# Editing a nanobody against stage II sporulation protein AA

The target is stage II sporulation protein AA (anti-sigma F factor antagonist) from Geodermatophilaceae: MDETTAPRAQGGTGQEHGTGGTTEVTTALEGDVATLTVTGELTEEARRPLVRTMTDLLLAEPGLRRVRLDTRAVSYVNSAGMAVLVQLQKLGQPRGVELVLVAPPAAVARPLQLSGLWLRFPVEE

The starting binder is a 121-residue nanobody: QVQLVESGGGLVQAGGSLRLSCAASGFTISSAATWWYRQAPGKEREWVAAISAGGGSTWYADSVKGRFTISRDNAKNTVYLQMNSLKPEDTAVYYCNVLRIYGDGGFDNYWGQGTQVTVSA

Computed backbone of the complex, before any changes:
Amino acid sequence: MDETTAPRAQGGTGQEHGTGGTTEVTTALEGDVATLTVTGELTEEARRPLVRTMTDLLLAEPGLRRVRLDTRAVSYVNSAGMAVLVQLQKLGQPRGVELVLVAPPAAVARPLQLSGLWLRFPVEE
Amino acid sequence: QVQLVESGGGLVQAGGSLRLSCAASGFTISSAATWWYRQAPGKEREWVAAISAGGGSTWYADSVKGRFTISRDNAKNTVYLQMNSLKPEDTAVYYCNVLRIYGDGGFDNYWGQGTQVTVSA
């Protein structure tokens, strides 16, 4: 919020679902690897918490080399959510930070496969 | 049109100093976080230093702490990297990177063209 207060023309107010929304993100850091655990849905409302978390990590953890995106608890993904995943990758890759999907469930893997985006993402168990 | 232009690189003997500049046009640099990265031949790009939007916080890679200082001059719309006590291992192309994040989570990510720093033994 503080560093990124400039608004954009994207409909202004965000989600109807109120604070907390349907997407929760938690982080854990170990060495030069961060794990972001995502719970709920990967949709447009996931953009702000995920992009903010990623950029806060990049600023605060400059030695970071890898972000493990744990999506095991994700129940739904739409086209906006897949765009968020691509955005996270584009934030990390030029800085030498690799985004890896950890054990993506069918709810995540299938939409990525059907959209032609699956091959963009390294996957680990 | 947004541009970032790095300057101030050059050849310097070990122990010397250089000041790099990252001059922004097309936006106000104080509204965005800025990083310095460097890339030596055959190596991956590595982070060097960062300054927050607003300028209240600075960070440094362990390899440059105590030798390098990042700062910002808002009147000149420029971020600086003062590099002291230079070592041959500091030889690299140095890039500035600026990230603007908007309230909806959208972002603009800008990179400069790079400036070469060569530190001779």

The target site includes a helical stretch from Glu44 to Ala60, further helical residues around Gln87 and Leu91, and the loop residues Pro62, Arg65, Pro94 and Arg95. It mixes hydrophobic surface with several arginines.

All structures and binding effects here come from prediction, with no laboratory measurement behind them. Numbering runs sequentially along each chain rather than following an antibody scheme. Every edit is made in the binder and compared with the best design so far, called the reference. The first reference is the starting nanobody, which the model cannot place reliably.

## Asn97 to Ser and Gly103 to His

With Asn97 to Ser and Gly103 to His, engagement with the target likely intensifies. A credible pose appears, in which Ser97 hydrogen bonds to target Arg95 and His103 makes a backbone hydrogen bond with target Arg48. These CDR3 edits arrive together, so neither can take the credit alone. Both enter the reference.

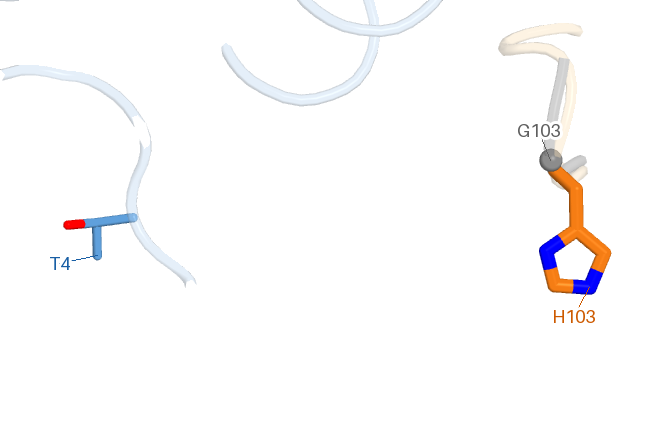
Gly103 to His near target Thr4, with the old side chain gray, the new one orange and target residues blue. Each close-up shows one of several predicted models, with close polar atoms joined by dashes; a bond that most other predictions lack is treated as absent in the text.

## His103 to Asp

Where His103 to Asp is made, predicted affinity is essentially preserved. The backbone hydrogen bond with target Arg48 survives, which suggests that it does not depend on the histidine ring. A negative charge brings no evident benefit here, and the reference keeps His103.

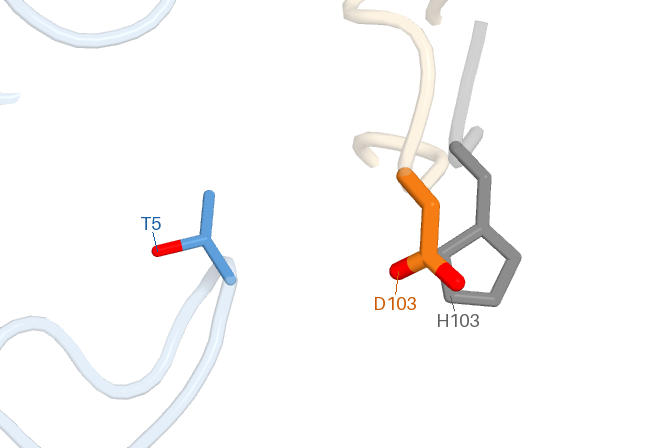
His103 to Asp near target Thr5, with the old binder overlaid on the new pose.

## Ser52 to Leu

The Ser52 to Leu change seems to hurt predicted binding badly. Ser52, in CDR2, has no consistent contact with the target, yet the leucine design loses its reliable pose. The contacts don't explain this, though a larger hydrophobic side chain might disturb the loop. Ser52 stays.

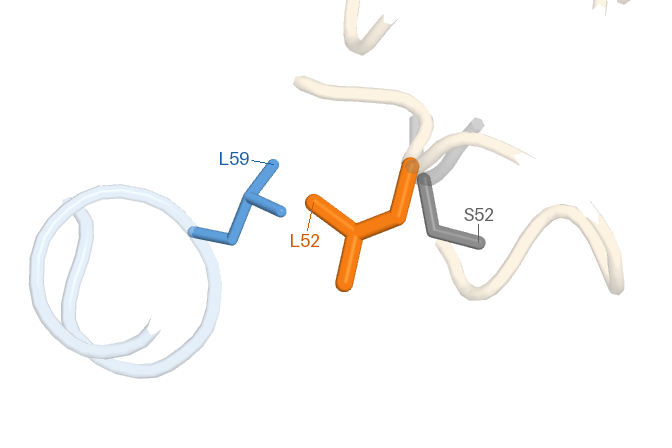
Ser52 to Leu near target Leu59, overlaid on the earlier pose.

## Ala33 to Tyr

For the Ala33 to Tyr design, the predicted strength of binding shrinks sharply. Ala33, in CDR1, rests against target Leu59, whereas with tyrosine the model finds no convincing placement. The long phenolic side chain may exceed the room available. The edit is dropped.

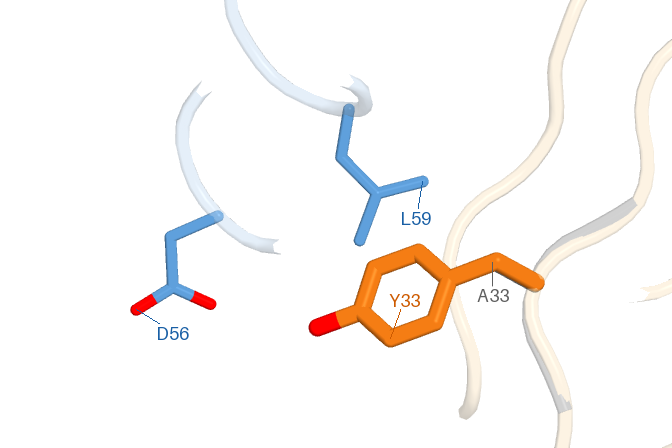
Ala33 to Tyr beside target Asp56 and Leu59, overlaid on the earlier pose.

## Asp104 to Gly

Asp104 to Gly sends predicted affinity steeply down. This CDR3 aspartate only grazes target Arg47 and Arg48, but without it the pose becomes uncertain. Its charge may complement those arginines, or another glycine may leave the loop too flexible. Asp104 is retained.

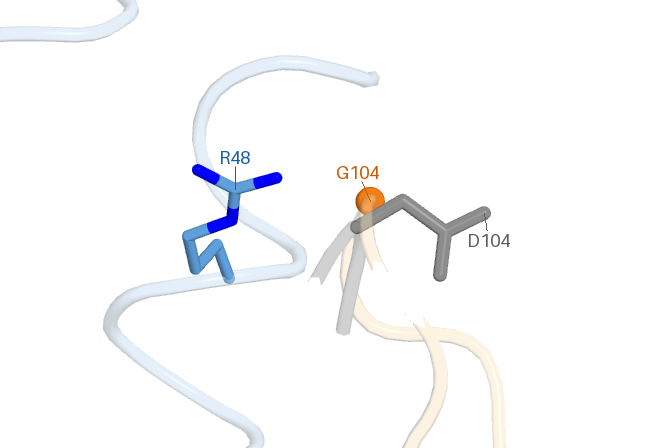
Asp104 to Gly beside target Arg48.

## Gly105 to Thr

The Gly105 to Thr design's engagement with the target likely fades. Gly105 lightly brushes target Arg47, Arg48 and Val51, and threonine leaves the binder without a dependable pose. CDR3 may need glycine's small size or backbone freedom at this point. The reference is unchanged.

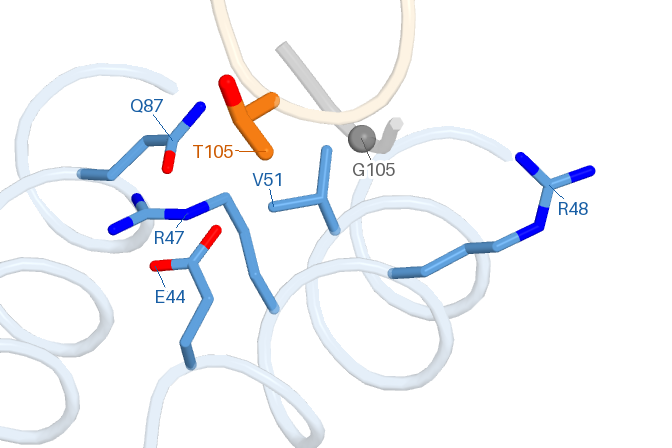
Gly105 to Thr among target Glu44, Arg47, Arg48, Val51 and Gln87.

## Gly106 to Phe

Where Gly106 to Phe is made, predicted affinity climbs a long way. The glycine makes only glancing contact with target Arg47 and Gln87, while phenylalanine lies against Arg47. An aromatic ring suits arginine's aliphatic stem and flat, charged tip, which plausibly accounts for the gain. Phe106 joins the reference.

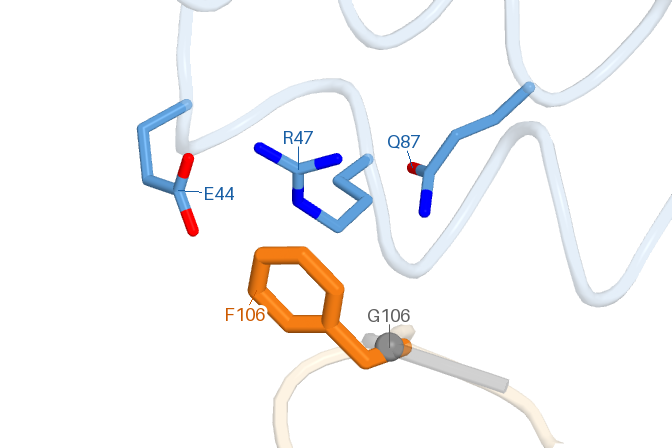
Gly106 to Phe near target Glu44, Arg47 and Gln87, with the old binder overlaid on the new pose.

## Ser97 to Asp and Phe107 to Leu

Combining Ser97 to Asp with Phe107 to Leu seems to do serious harm to predicted binding. In the reference, Ser97 hydrogen bonds to target Arg95, and Phe107 nestles against target Val51, Gln87 and Leu91. The new design has no trustworthy pose. Leucine may underfill that patch, or aspartate may fit poorly at 97, and the pair cannot tell us which. Neither is kept.

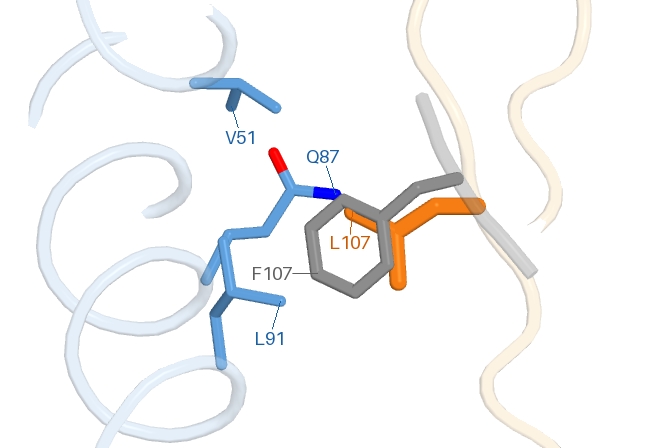
Phe107 to Leu with target Val51, Gln87 and Leu91, overlaid on the earlier pose.

## Gly105 to Glu

For the Gly105 to Glu design, modelled binding strength falls heavily. Where glycine made light contact, glutamate presses against target Arg47 and Arg48 and forms a backbone hydrogen bond with Gln87. It also approaches the like charge of target Glu44.

Elsewhere, binder Trp35 loses its hydrogen bond to the target Leu58 backbone, and the binder's own Glu44 loses its salt bridge with target Arg65. Binder Trp59 trades target Leu59 for Pro62. Repulsion may contribute, but neutral threonine also fares poorly, so a need for glycine is the simpler inference. Gly105 stays.

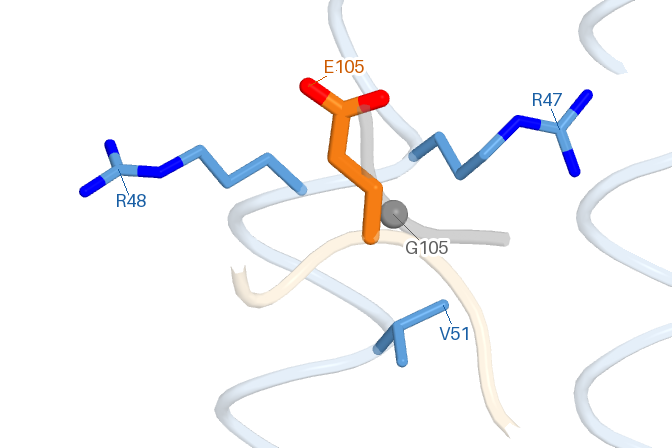
Gly105 to Glu beside target Arg47, Arg48 and Val51.

## His103 to Gly and Phe106 to Tyr

His103 to Gly together with Phe106 to Tyr brings predicted affinity down. Position 103 keeps its backbone hydrogen bond with target Arg48. Tyr106 still lies against target Arg47 and now hydrogen bonds to it, while binder Tyr37 gains a hydrogen bond to target Arg95. These contacts don't account for the decline, and neither edit can be singled out. Both are discarded.

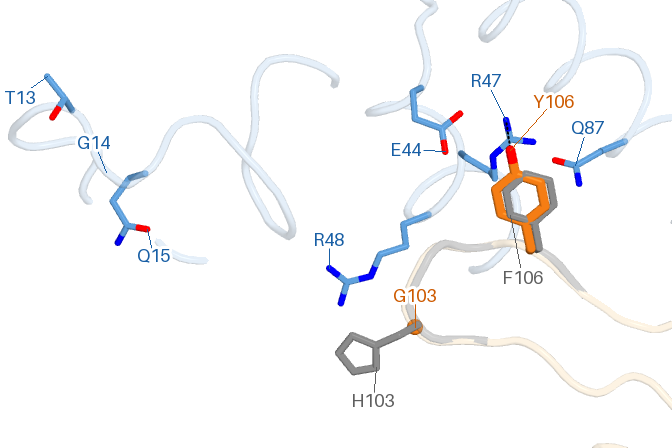
Phe106 to Tyr and His103 to Gly, with target residues including Gln15, Glu44, Arg47, Arg48 and Gln87.

## Ser97 to Asn and His103 to Gly

With Ser97 to Asn and His103 to Gly, engagement with the target likely weakens. The restored starting residues still make the hydrogen bonds with target Arg95 and Arg48. However, binder Trp35 loses its bond to the target Leu58 backbone, and binder Trp111 comes off Arg95. Ser97 and His103, as a pair, may help seat the wider interface, and both remain.

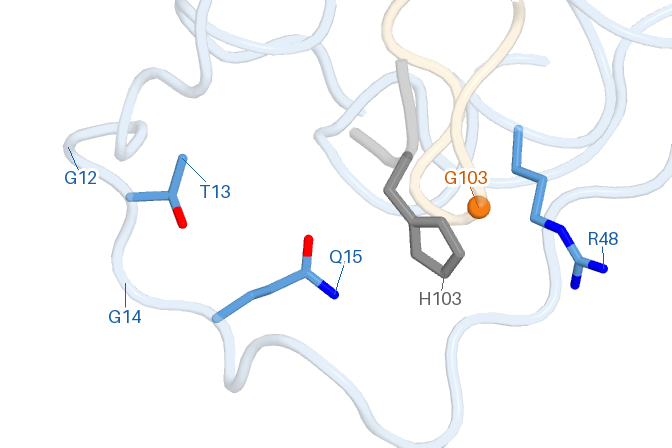
His103 to Gly near target Gly12 to Gln15 and Arg48.

## Ile101 to Phe

Where Ile101 to Phe is made, predicted affinity slips. This CDR3 isoleucine sits against target Val51, Arg52 and Thr55, and phenylalanine keeps only Val51 and Thr55. A compact, branched side chain may match the helix surface better than a flat ring. Ile101 is kept.

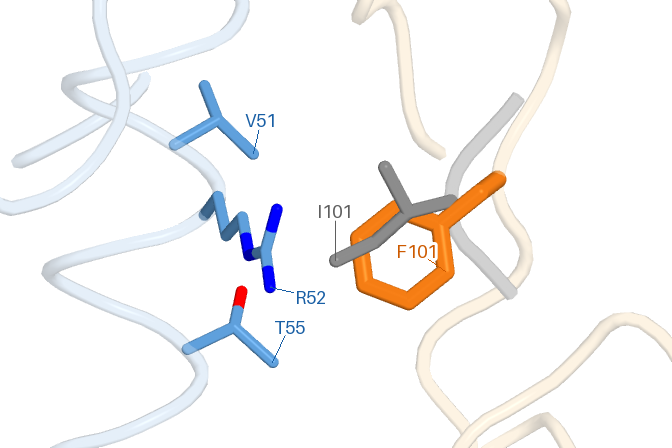
Ile101 to Phe against target Val51, Arg52 and Thr55.

## Asn109 to Asp

The Asn109 to Asp change seems to help predicted binding. In CDR3, the asparagine's hydrogen bond to target Arg95 becomes a salt bridge. The two side chains have nearly the same shape, so the gain probably comes from adding a complementary charge where the geometry already fits. Asp109 is carried forward.

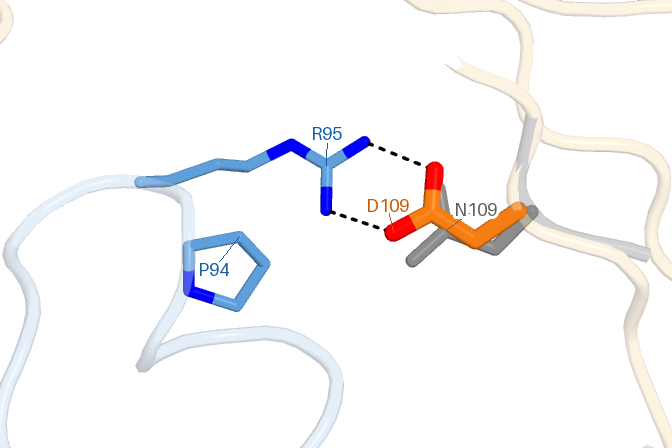
Asn109 to Asp beside target Pro94 and Arg95, with the old binder overlaid on the new pose.

## Ala50 to Trp and His103 to Thr

With Ala50 to Trp and His103 to Thr, the computed strength of binding shrinks greatly. In CDR2, Trp50 leans on target Leu59, which alanine only skimmed, and Thr103 keeps the backbone bond with target Arg48. But the pose moves: binder Ala33 leaves Leu59, Trp35 loses its bond to the target Leu58 backbone, and Ile101 leaves target Val51. Crowding by tryptophan is plausible, though the threonine is not tested separately. Neither edit survives.

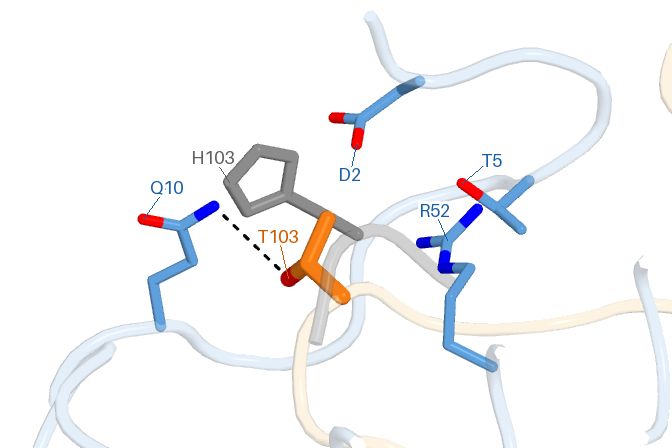
His103 to Thr near target Asp2, Thr5, Gln10 and Arg52, with the old binder overlaid on the new pose.

## Ala33 to His

Ala33 to His moves predicted affinity up. Histidine keeps alanine's contact with target Leu59 and also reaches Thr55. Given the earlier tyrosine result, this spot may have room for a small ring but not a longer one. His33 enters the reference.

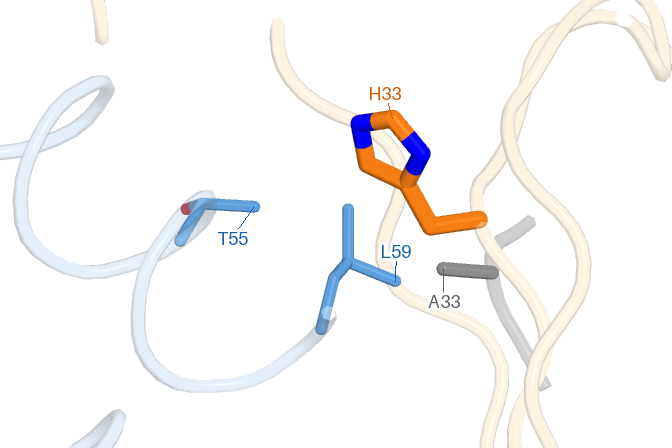
Ala33 to His against target Thr55 and Leu59.

## His33 to Val

The His33 to Val design's engagement with the target likely fades. Like alanine, valine meets target Leu59 without reaching Thr55. Across the residues tried here, reach and fit appear to matter more than hydrophobicity. His33 stays.

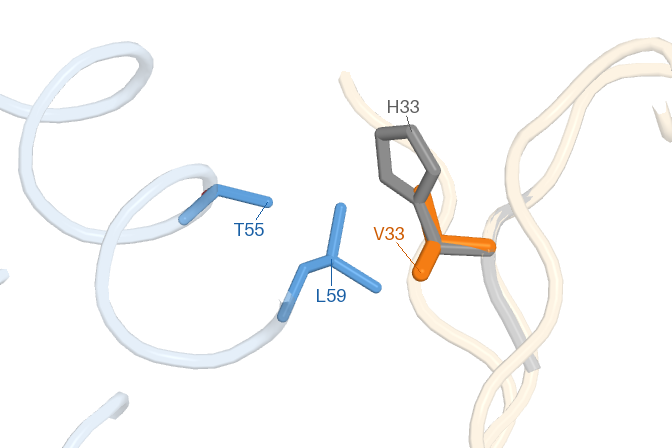
His33 to Val beside target Thr55 and Leu59.

## The resulting design and what the target favors

The best design carries Ala33 to His, Asn97 to Ser, Gly103 to His, Gly106 to Phe and Asn109 to Asp. It has a confidently modelled interface and is predicted to bind far better than the start.

Its sequence is: QVQLVESGGGLVQAGGSLRLSCAASGFTISSAHTWWYRQAPGKEREWVAAISAGGGSTWYADSVKGRFTISRDNAKNTVYLQMNSLKPEDTAVYYCSVLRIYHDGFFDDYWGQGTQVTVSA

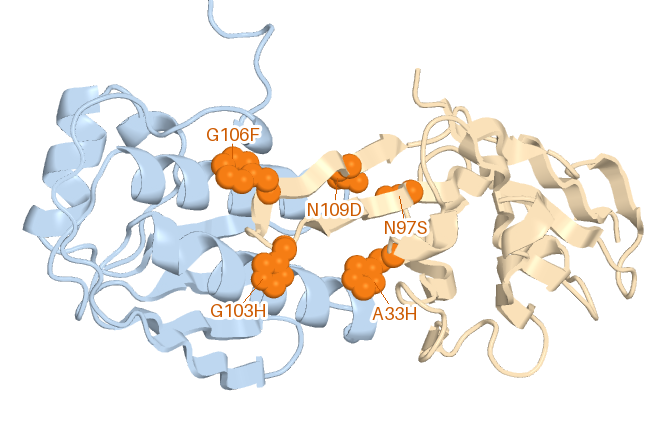
The final complex, with the target pale blue, the binder pale orange and side chains that differ from the start as orange spheres.

Along the target's helices, the predictions favor well-fitted packing. That means an aromatic ring at binder 106 against target Arg47, a branched aliphatic side chain at 101 against Val51 and Thr55, and histidine at 33 spanning Thr55 and Leu59. Binder Leu99 and Phe107 cover the surface around target Leu91. Position 103 bonds with target Arg48 through backbone, and histidine and aspartate fare alike there.

At target Arg95, they favor a negative charge at binder 109, alongside a hydrogen bond from Ser97 and packing from Trp35, Tyr37 and Trp111. Binder Trp35 and Trp47 also bond to the target Leu58 backbone, Trp59 covers target Leu59 and Ala60, and binder Glu44 pairs with target Arg65. None of these tryptophans, nor Tyr37, Leu99 or binder Glu44, is edited, so their importance is inferred from the structure.

The predictions argue against replacing Gly105, removing the Asp104 side chain, or using tyrosine at 33, leucine at 52, phenylalanine at 101 and possibly tryptophan at 50. They favor a new local contact most when the rest of the interface stays seated, as the Trp35 bond to target Leu58 disappears in several designs predicted to bind more weakly.